Designing a minibinder for ribosomal protein bS6

The surface this binder covers is a sheet of strands with a hydrophobic centre, charged residues around its rim and a tyrosine-bearing loop to one side. It belongs to small ribosomal subunit protein bS6 from Lebetimonas.

Target sequence: MIRHYETMFILKPTLTDEEKEKNLQNMQELIAKEGGEVVALDKIGIRELAYPIKKFERGDYYIIYYKAPSNAMLELERQMRYNEDLLRFMTVKYENKKEIKRWEEMAKNVQ

Starting binder, 77 residues: MTLAEATYNYVKKAYDLKKQTISEHEKKIIAFSIYSLFYDIIEDAKKDPSNLIEFLEKLSKDPEVKKDFLEVIKEVQ

The predicted pose of the binder on its target:
Amino acid sequence: MIRHYETMFILKPTLTDEEKEKNLQNMQELIAKEGGEVVALDKIGIRELAYPIKKFERGDYYIIYYKAPSNAMLELERQMRYNEDLLRFMTVKYENKKEIKRWEEMAKNVQ
Amino acid sequence: MTLAEATYNYVKKAYDLKKQTISEHEKKIIAFSIYSLFYDIIEDAKKDPSNLIEFLEKLSKDPEVKKDFLEVIKEVQ
């Protein structure tokens, strides 16, 4: 069953542009491999953290909007858990009609 | 400064910011920050519950901050 997901994550700010892009490509390929569809990828940028995570005071913020079966989301989170380039991640599932409409609007507004 | 104090201070700061005109991106960043801090409080509480108790006590004394925290956490689901 396809669900609407939003995964927000923070990469280490010290990664090179190539390392950051590799991470993003790997996530998108995994979602596609597991039967999902990436709808949008929002590159928010580097921000100060509310408190240091793994001794980093800043992090590079991203949001990925994707439609996928739940096992694809779980596999993404499993790989993120062991990914040393990530500081933190959080997934939100959008389930009812009102929530999905809001999800669609947010994904559509990504540049 | 304890993790509980840092988390409460950030929740209160986020409450003050919510009274201003802020973008949807900023709202998501604030929600994620609160989630991240609260998640770490829970992880620390597995070792020492006093951190979670302290945060909850501070939150209970500020009904408006508590309301704002719960609304932000709802955005995480």

The binder lays its second helix across the sheet, with Phe32 among the target's Met8, Ile10 and Met90. On either side, binder Lys28 and Asp40 form salt bridges with target Glu6 and Arg88, respectively. All structures and effects on binding here are a model's predictions, not measurements.

Each variant makes one or more swaps in the reference, the best binder so far, and is compared with it.

1. In the model, does swapping phenylalanine 38 to tyrosine, at a helix 2 position with no steady target contact, tighten or loosen the complex? It tightens it, and this variant becomes the reference. Tyr38 makes no steady contact either, so the interface does not explain the gain.

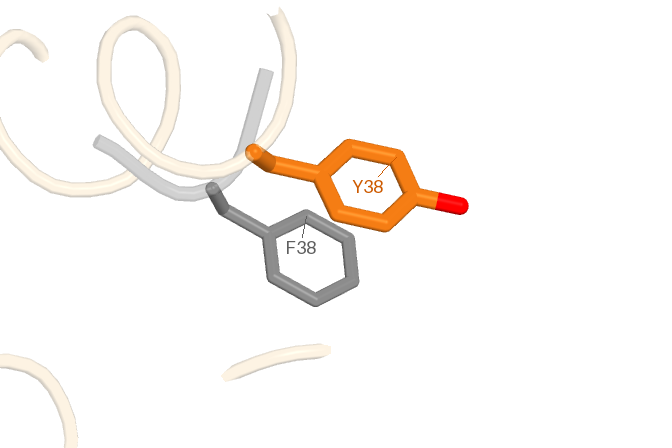
Phenylalanine 38 to tyrosine, old side chain gray and new orange, with no target residue (blue elsewhere) near enough to draw. Here and below, any dashes link polar atoms that lie close in one sampled model; the text counts only contacts that most of the models share.

2. Binder His25 hydrogen-bonds to target Asp42 and touches Ile44, while binder Ala31 grazes target Met90. Is predicted binding better or worse with histidine 25 to isoleucine and alanine 31 to isoleucine? Better, and both swaps are kept. Ile25 rests against target Met106 and Ile31 against Met90. Larger nonpolar surfaces probably suit these methionines, though neither swap can be credited alone.

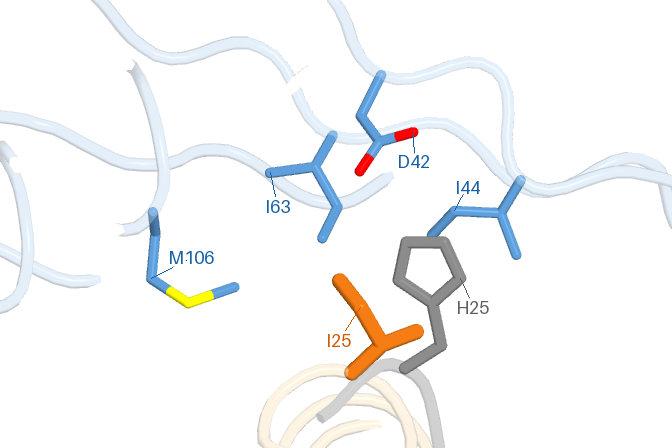
Histidine 25 to isoleucine, with target Asp42, Ile44, Ile63 and Met106.

3. Will the modelled target be bound less tightly after isoleucine 22 to proline, alanine 45 to glycine and glutamate 57 to lysine, all at sites without steady target contact? Yes, far less tightly. The new residues also stay clear, but binder Glu26 loses its salt bridge to target Arg47. Proline in a loop or glycine in helix 2 may disturb the fold.

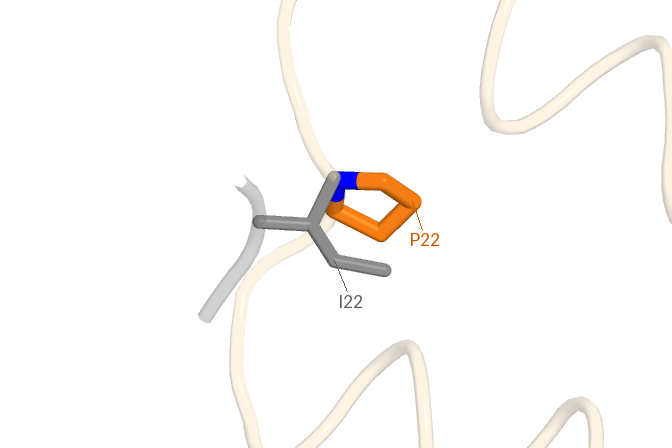
Isoleucine 22 to proline, with no target residue close enough to show.

4. Binder Lys28 pairs with target Glu6, hydrogen-bonds to Tyr94 and touches Met8 and Met106. Binder Tyr35 and Tyr39 lean on target Arg88, and Tyr35 also on Met90. Do lysine 28 to arginine, tyrosine 35 to tryptophan and tyrosine 39 to methionine tighten or loosen the computed complex? They loosen it. Arg28 keeps the polar bonds but sits near target Arg102, and neither Trp35 nor Met39 holds Arg88. Charge repulsion and lost packing could both contribute.

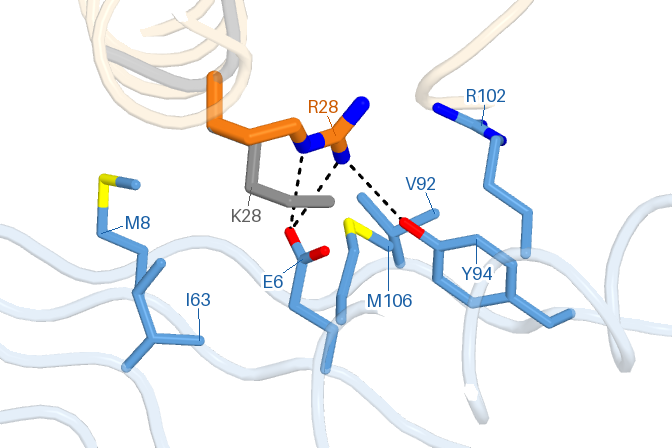
Lysine 28 to arginine, with target residues including Glu6, Tyr94 and Arg102.

5. Binder Tyr10 rests on target Ala50, and Lys28 bridges to target Glu6. Do tyrosine 10 to methionine and lysine 28 to leucine leave predicted binding better or worse? Neither; it looks about equal, and the reference stands. Met10 only brushes Ala50, while Leu28 lies against target Glu6, Met8 and Ile63. Nonpolar packing may make up for the lost salt bridge.

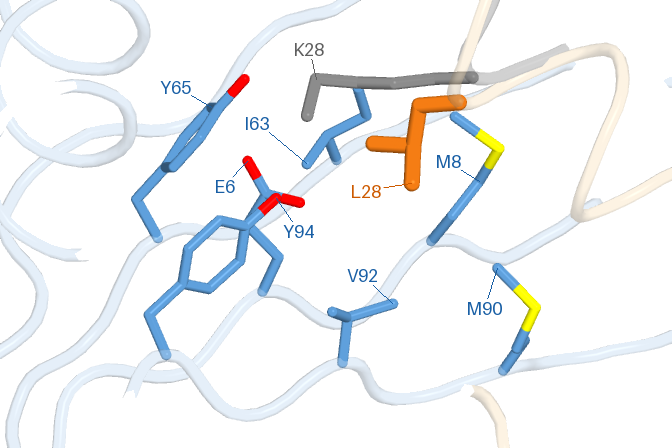
Lysine 28 to leucine, with target residues including Glu6, Met8 and Ile63.

6. Binder Phe32 fills the hydrophobic centre, and Val76 touches target Met90. Is the target predicted to be held less tightly after phenylalanine 32 to glutamate and valine 76 to serine? Yes, much less tightly. Glu32 retains only target Met8 and Met90, and Ser76 has no steady partner. Burying a charge among nonpolar side chains is a likely cost, although the swaps are not separated.

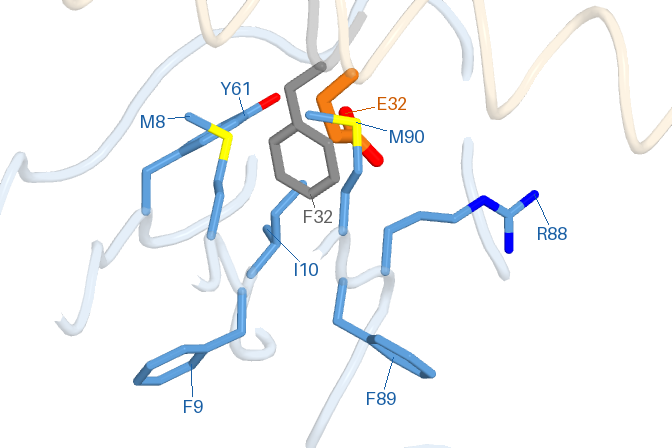
Phenylalanine 32 to glutamate, with target residues including Met8, Ile10 and Met90.

7. Binder Lys28 bonds to target Glu6 and Tyr94, while Leu37 covers the target's loop residues Ala50 and Tyr51. In the model, do lysine 28 to serine and leucine 37 to glutamine tighten or loosen the complex? They loosen it greatly. Ser28 hydrogen-bonds to Glu6 but lacks lysine's packing, and Gln37 hardly reaches Tyr51. Both sites give up nonpolar contact, which plausibly explains the drop.

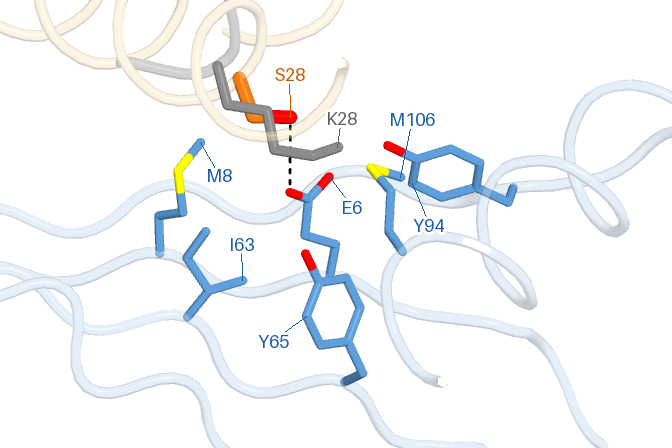
Lysine 28 to serine, with target residues including Glu6, Met8 and Tyr94.

8. Is computed binding better or worse after leucine 17 to lysine, at a helix 1 site with no steady target contact? Far worse. Lys17 is also off the interface, and the small contact shifts elsewhere offer no clear cause. The leucine may support the binder's own fold.

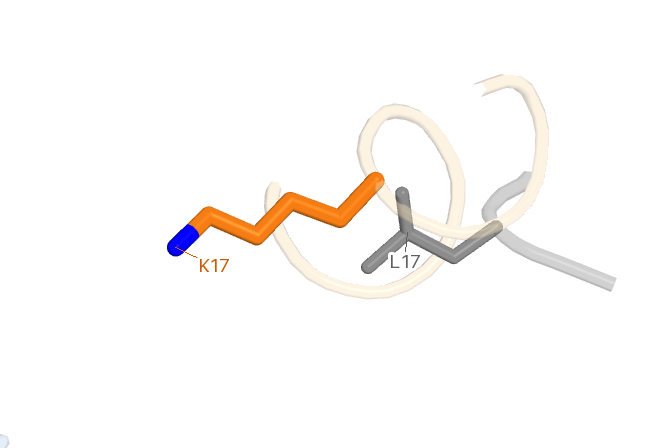
Leucine 17 to lysine, with no target residue in drawing range.

9. Neighbouring Asp16 likewise has no lasting partner on the target. Will the modelled target be bound less tightly after aspartate 16 to glutamate? Yes, less tightly. Glu16 finds no partner either. Target Tyr51 trades contact with binder Leu3 and Ala6 for hydrogen bonds to Ser36, but the reason for the loss is unclear.

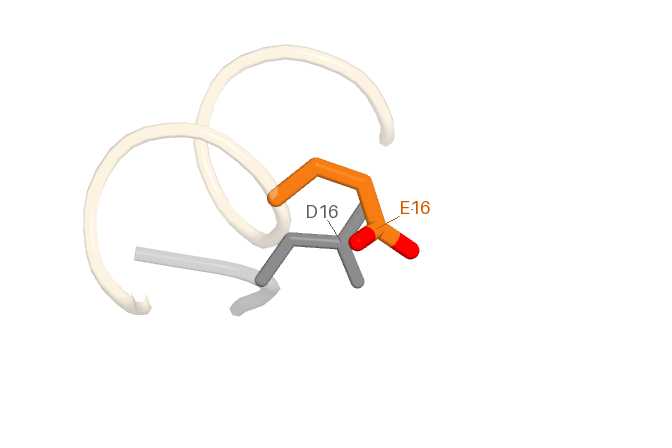
Aspartate 16 to glutamate, with no target residue near enough to draw.

10. Does leucine 37 to valine, shortening the side chain that covers target Ala50 and Tyr51, tighten or loosen the predicted complex? It loosens it sharply. The model cannot place the binder reliably, so no new contacts can be read. Valine has less reach and favors helices less than leucine, and either could matter.

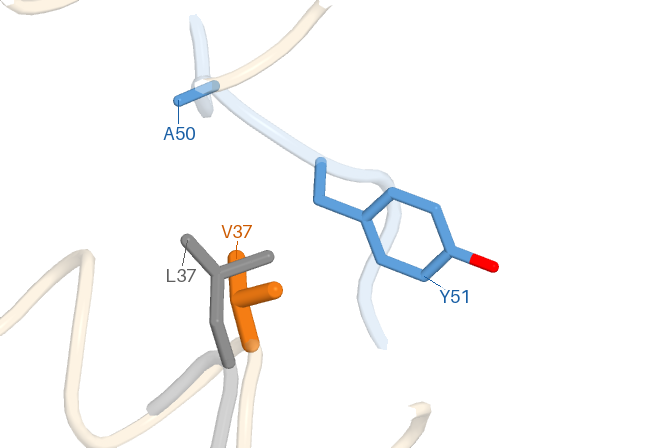
Leucine 37 to valine, with target Ala50 and Tyr51.

11. Binder Glu24 lies against target Met106. Does glutamate 24 to aspartate leave expected binding better or worse? Much worse. Asp24 still touches Met106, but binder Ile31 comes off target Met90, among other shifts. Since the charge is unchanged, side-chain length or helix preference probably matters.

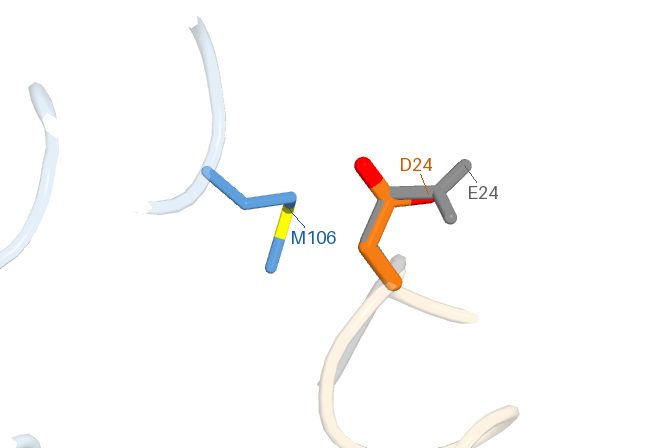
Glutamate 24 to aspartate, with target Met106.

12. Binder Ser33 only skims target Ala50. Will the target be held less tightly in the model after serine 33 to glycine? Yes, far less tightly. Gly33 grazes target Tyr51, and binder Ile29 moves from target Arg47 to Tyr61. Glycine's flexibility may weaken the main binding helix.

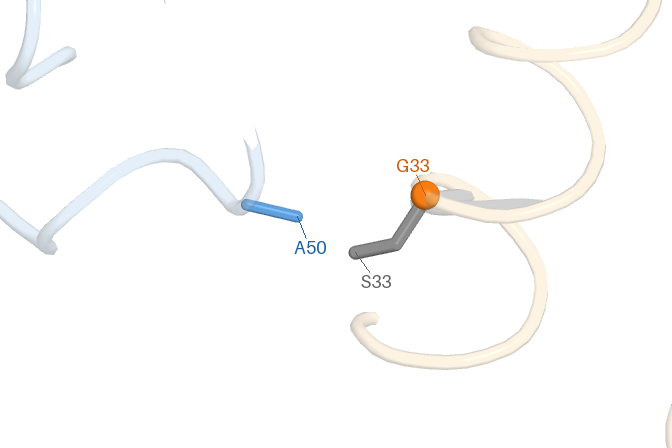
Serine 33 to glycine, with target Ala50.

13. Binder Thr2 brushes target Tyr51, and Tyr10 rests on target Ala50. Binder Phe32 spans target Met8, Phe9, Ile10, Tyr61, Arg88, Phe89 and Met90. Do threonine 2 to serine, tyrosine 10 to arginine and phenylalanine 32 to leucine tighten or loosen the modelled complex? They tighten it, and all three join the reference. Ser2 has no steady contact, Arg10 lies against Tyr51, and Leu32 keeps Met8, Ile10 and Met90. Binder Ser36 also gains hydrogen bonds to Tyr51. The smaller leucine may let the helix settle better, but the gain belongs to the group.

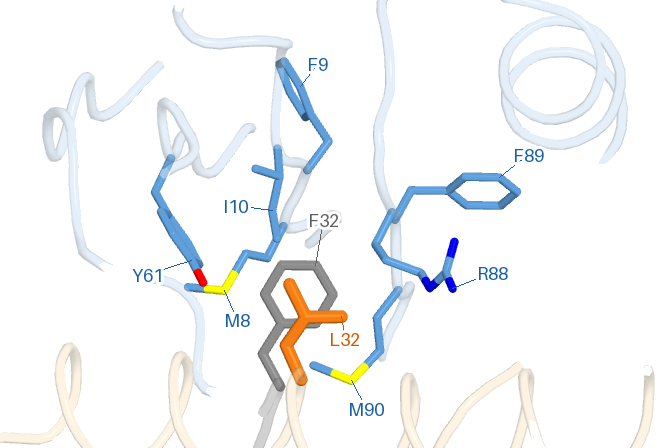
Phenylalanine 32 to leucine, with target residues including Met8, Ile10, Tyr61 and Met90.

14. Binder Lys28, Ile29 and Leu32 all touch target Met8, and reach target Glu6, Tyr61 and Met90, respectively. Is predicted binding better or worse with lysine 28 to asparagine, isoleucine 29 to histidine and leucine 32 to methionine? Far worse. No dependable bound structure emerges. More polar side chains around Met8 may be responsible, though no single swap can be blamed.

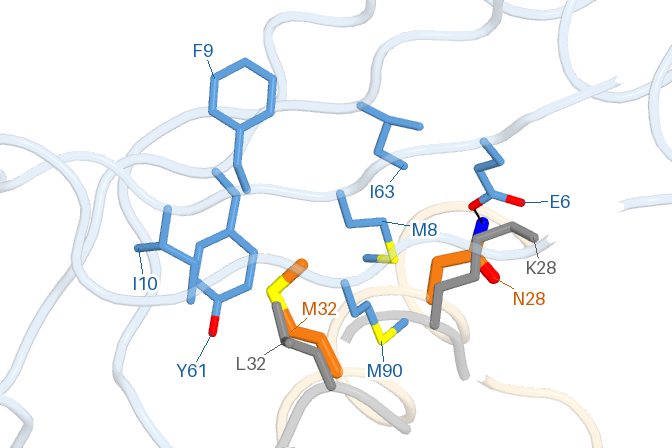
Lysine 28 to asparagine and leucine 32 to methionine, with target residues including Glu6, Met8 and Met90.

15. Binder Leu32 sits among target Met8, Ile10 and Met90. Is the target expected to be bound less tightly after leucine 32 to tyrosine? Yes, much less tightly. Tyr32 leaves Ile10, touches target Val92 and hydrogen-bonds to Glu6, while binder Lys28 and Ile29 lose Met8. Phenylalanine fits here in earlier references, so the likely trouble is the hydroxyl, which adds length and needs a polar partner.

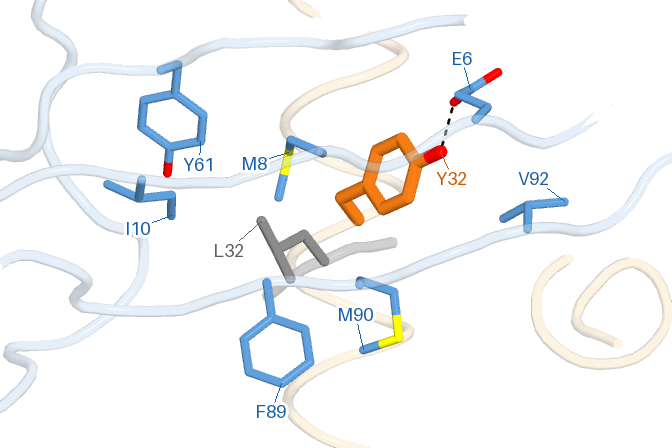
Leucine 32 to tyrosine, with target residues including Glu6, Met8, Met90 and Val92.

16. Do tyrosine 15 to valine, aspartate 16 to glutamate and leucine 70 to isoleucine, all at sites without steady target contact, tighten or loosen the computed complex? Neither; it is about unchanged, and the reference stays. The new residues remain off the interface. The cost of Glu16 in variant 9 thus seems to depend on the surrounding sequence.

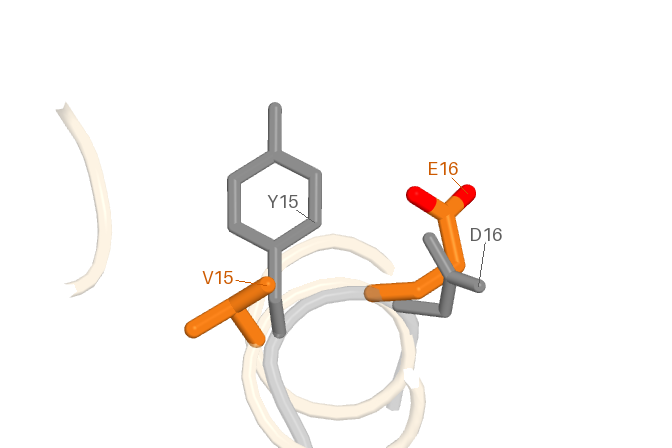
Tyrosine 15 to valine and aspartate 16 to glutamate, with no target residue close enough to show.

17. Binder Ser36 and Asp40 both bond to target Tyr51 and Arg88, while Glu75 grazes target Thr91 and Val92. Do serine 36 to tyrosine, aspartate 40 to asparagine and glutamate 75 to methionine leave predicted binding better or worse? Far worse. The binder's placement becomes too uncertain to assign contacts. A bulky ring at 36 and a lost charge at 40 could both disrupt this polar network.

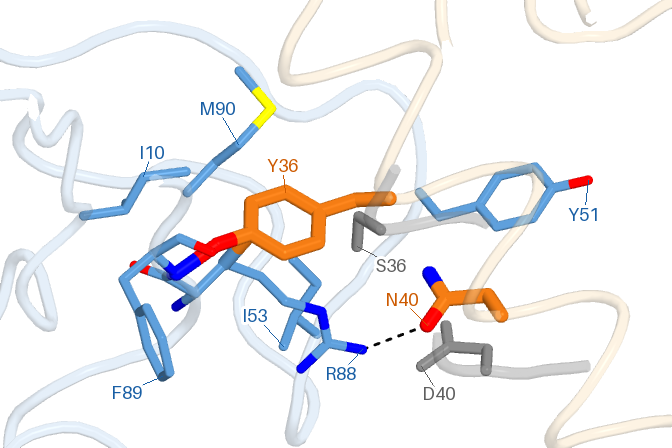
Serine 36 to tyrosine and aspartate 40 to asparagine, with target residues including Tyr51, Ile53 and Arg88.

The best design is variant 13, which also carries the swaps from variants 1 and 2. It is predicted to bind far better than the start, with a confidently modelled interface.

Final sequence: MSLAEATYNRVKKAYDLKKQTISEIEKKIIILSIYSLYYDIIEDAKKDPSNLIEFLEKLSKDPEVKKDFLEVIKEVQ

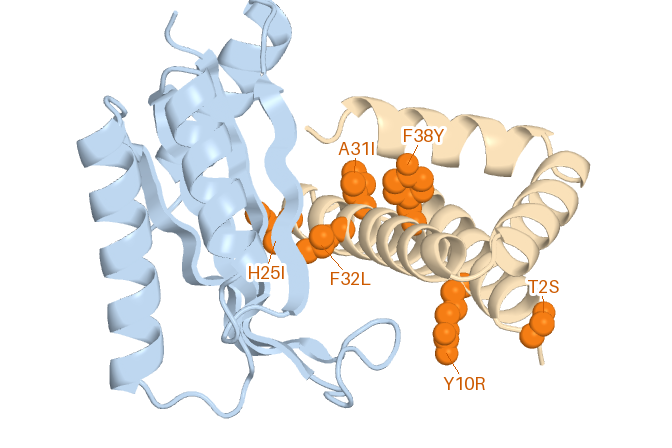
The final complex, target pale blue and binder pale orange, with side chains that differ from the start as orange spheres.

The predictions favor a helix that presents aliphatic side chains to the target's sheet: Ile25 on Ile44 and Met106, Ile29 on Met8 and Tyr61, Ile31 on Met90, and Leu32 at the centre. Position 32 accepts phenylalanine too, but tyrosine fares badly, as does the variant with glutamate. Beside target Tyr51, position 37 prefers leucine to valine.

At the rim, the predictions favor keeping a small Ser36 and an acidic Asp40 against target Tyr51 and Arg88. Binder Glu24, Glu26 and Lys28 complement target Arg102, Arg47 and Glu6, although leucine appears tolerable at 28. The model argues against glycine in the binding helix, a shorter acid at 24 and lysine in place of Leu17. It also prefers tyrosine at 38, so even positions without steady target contact deserve care.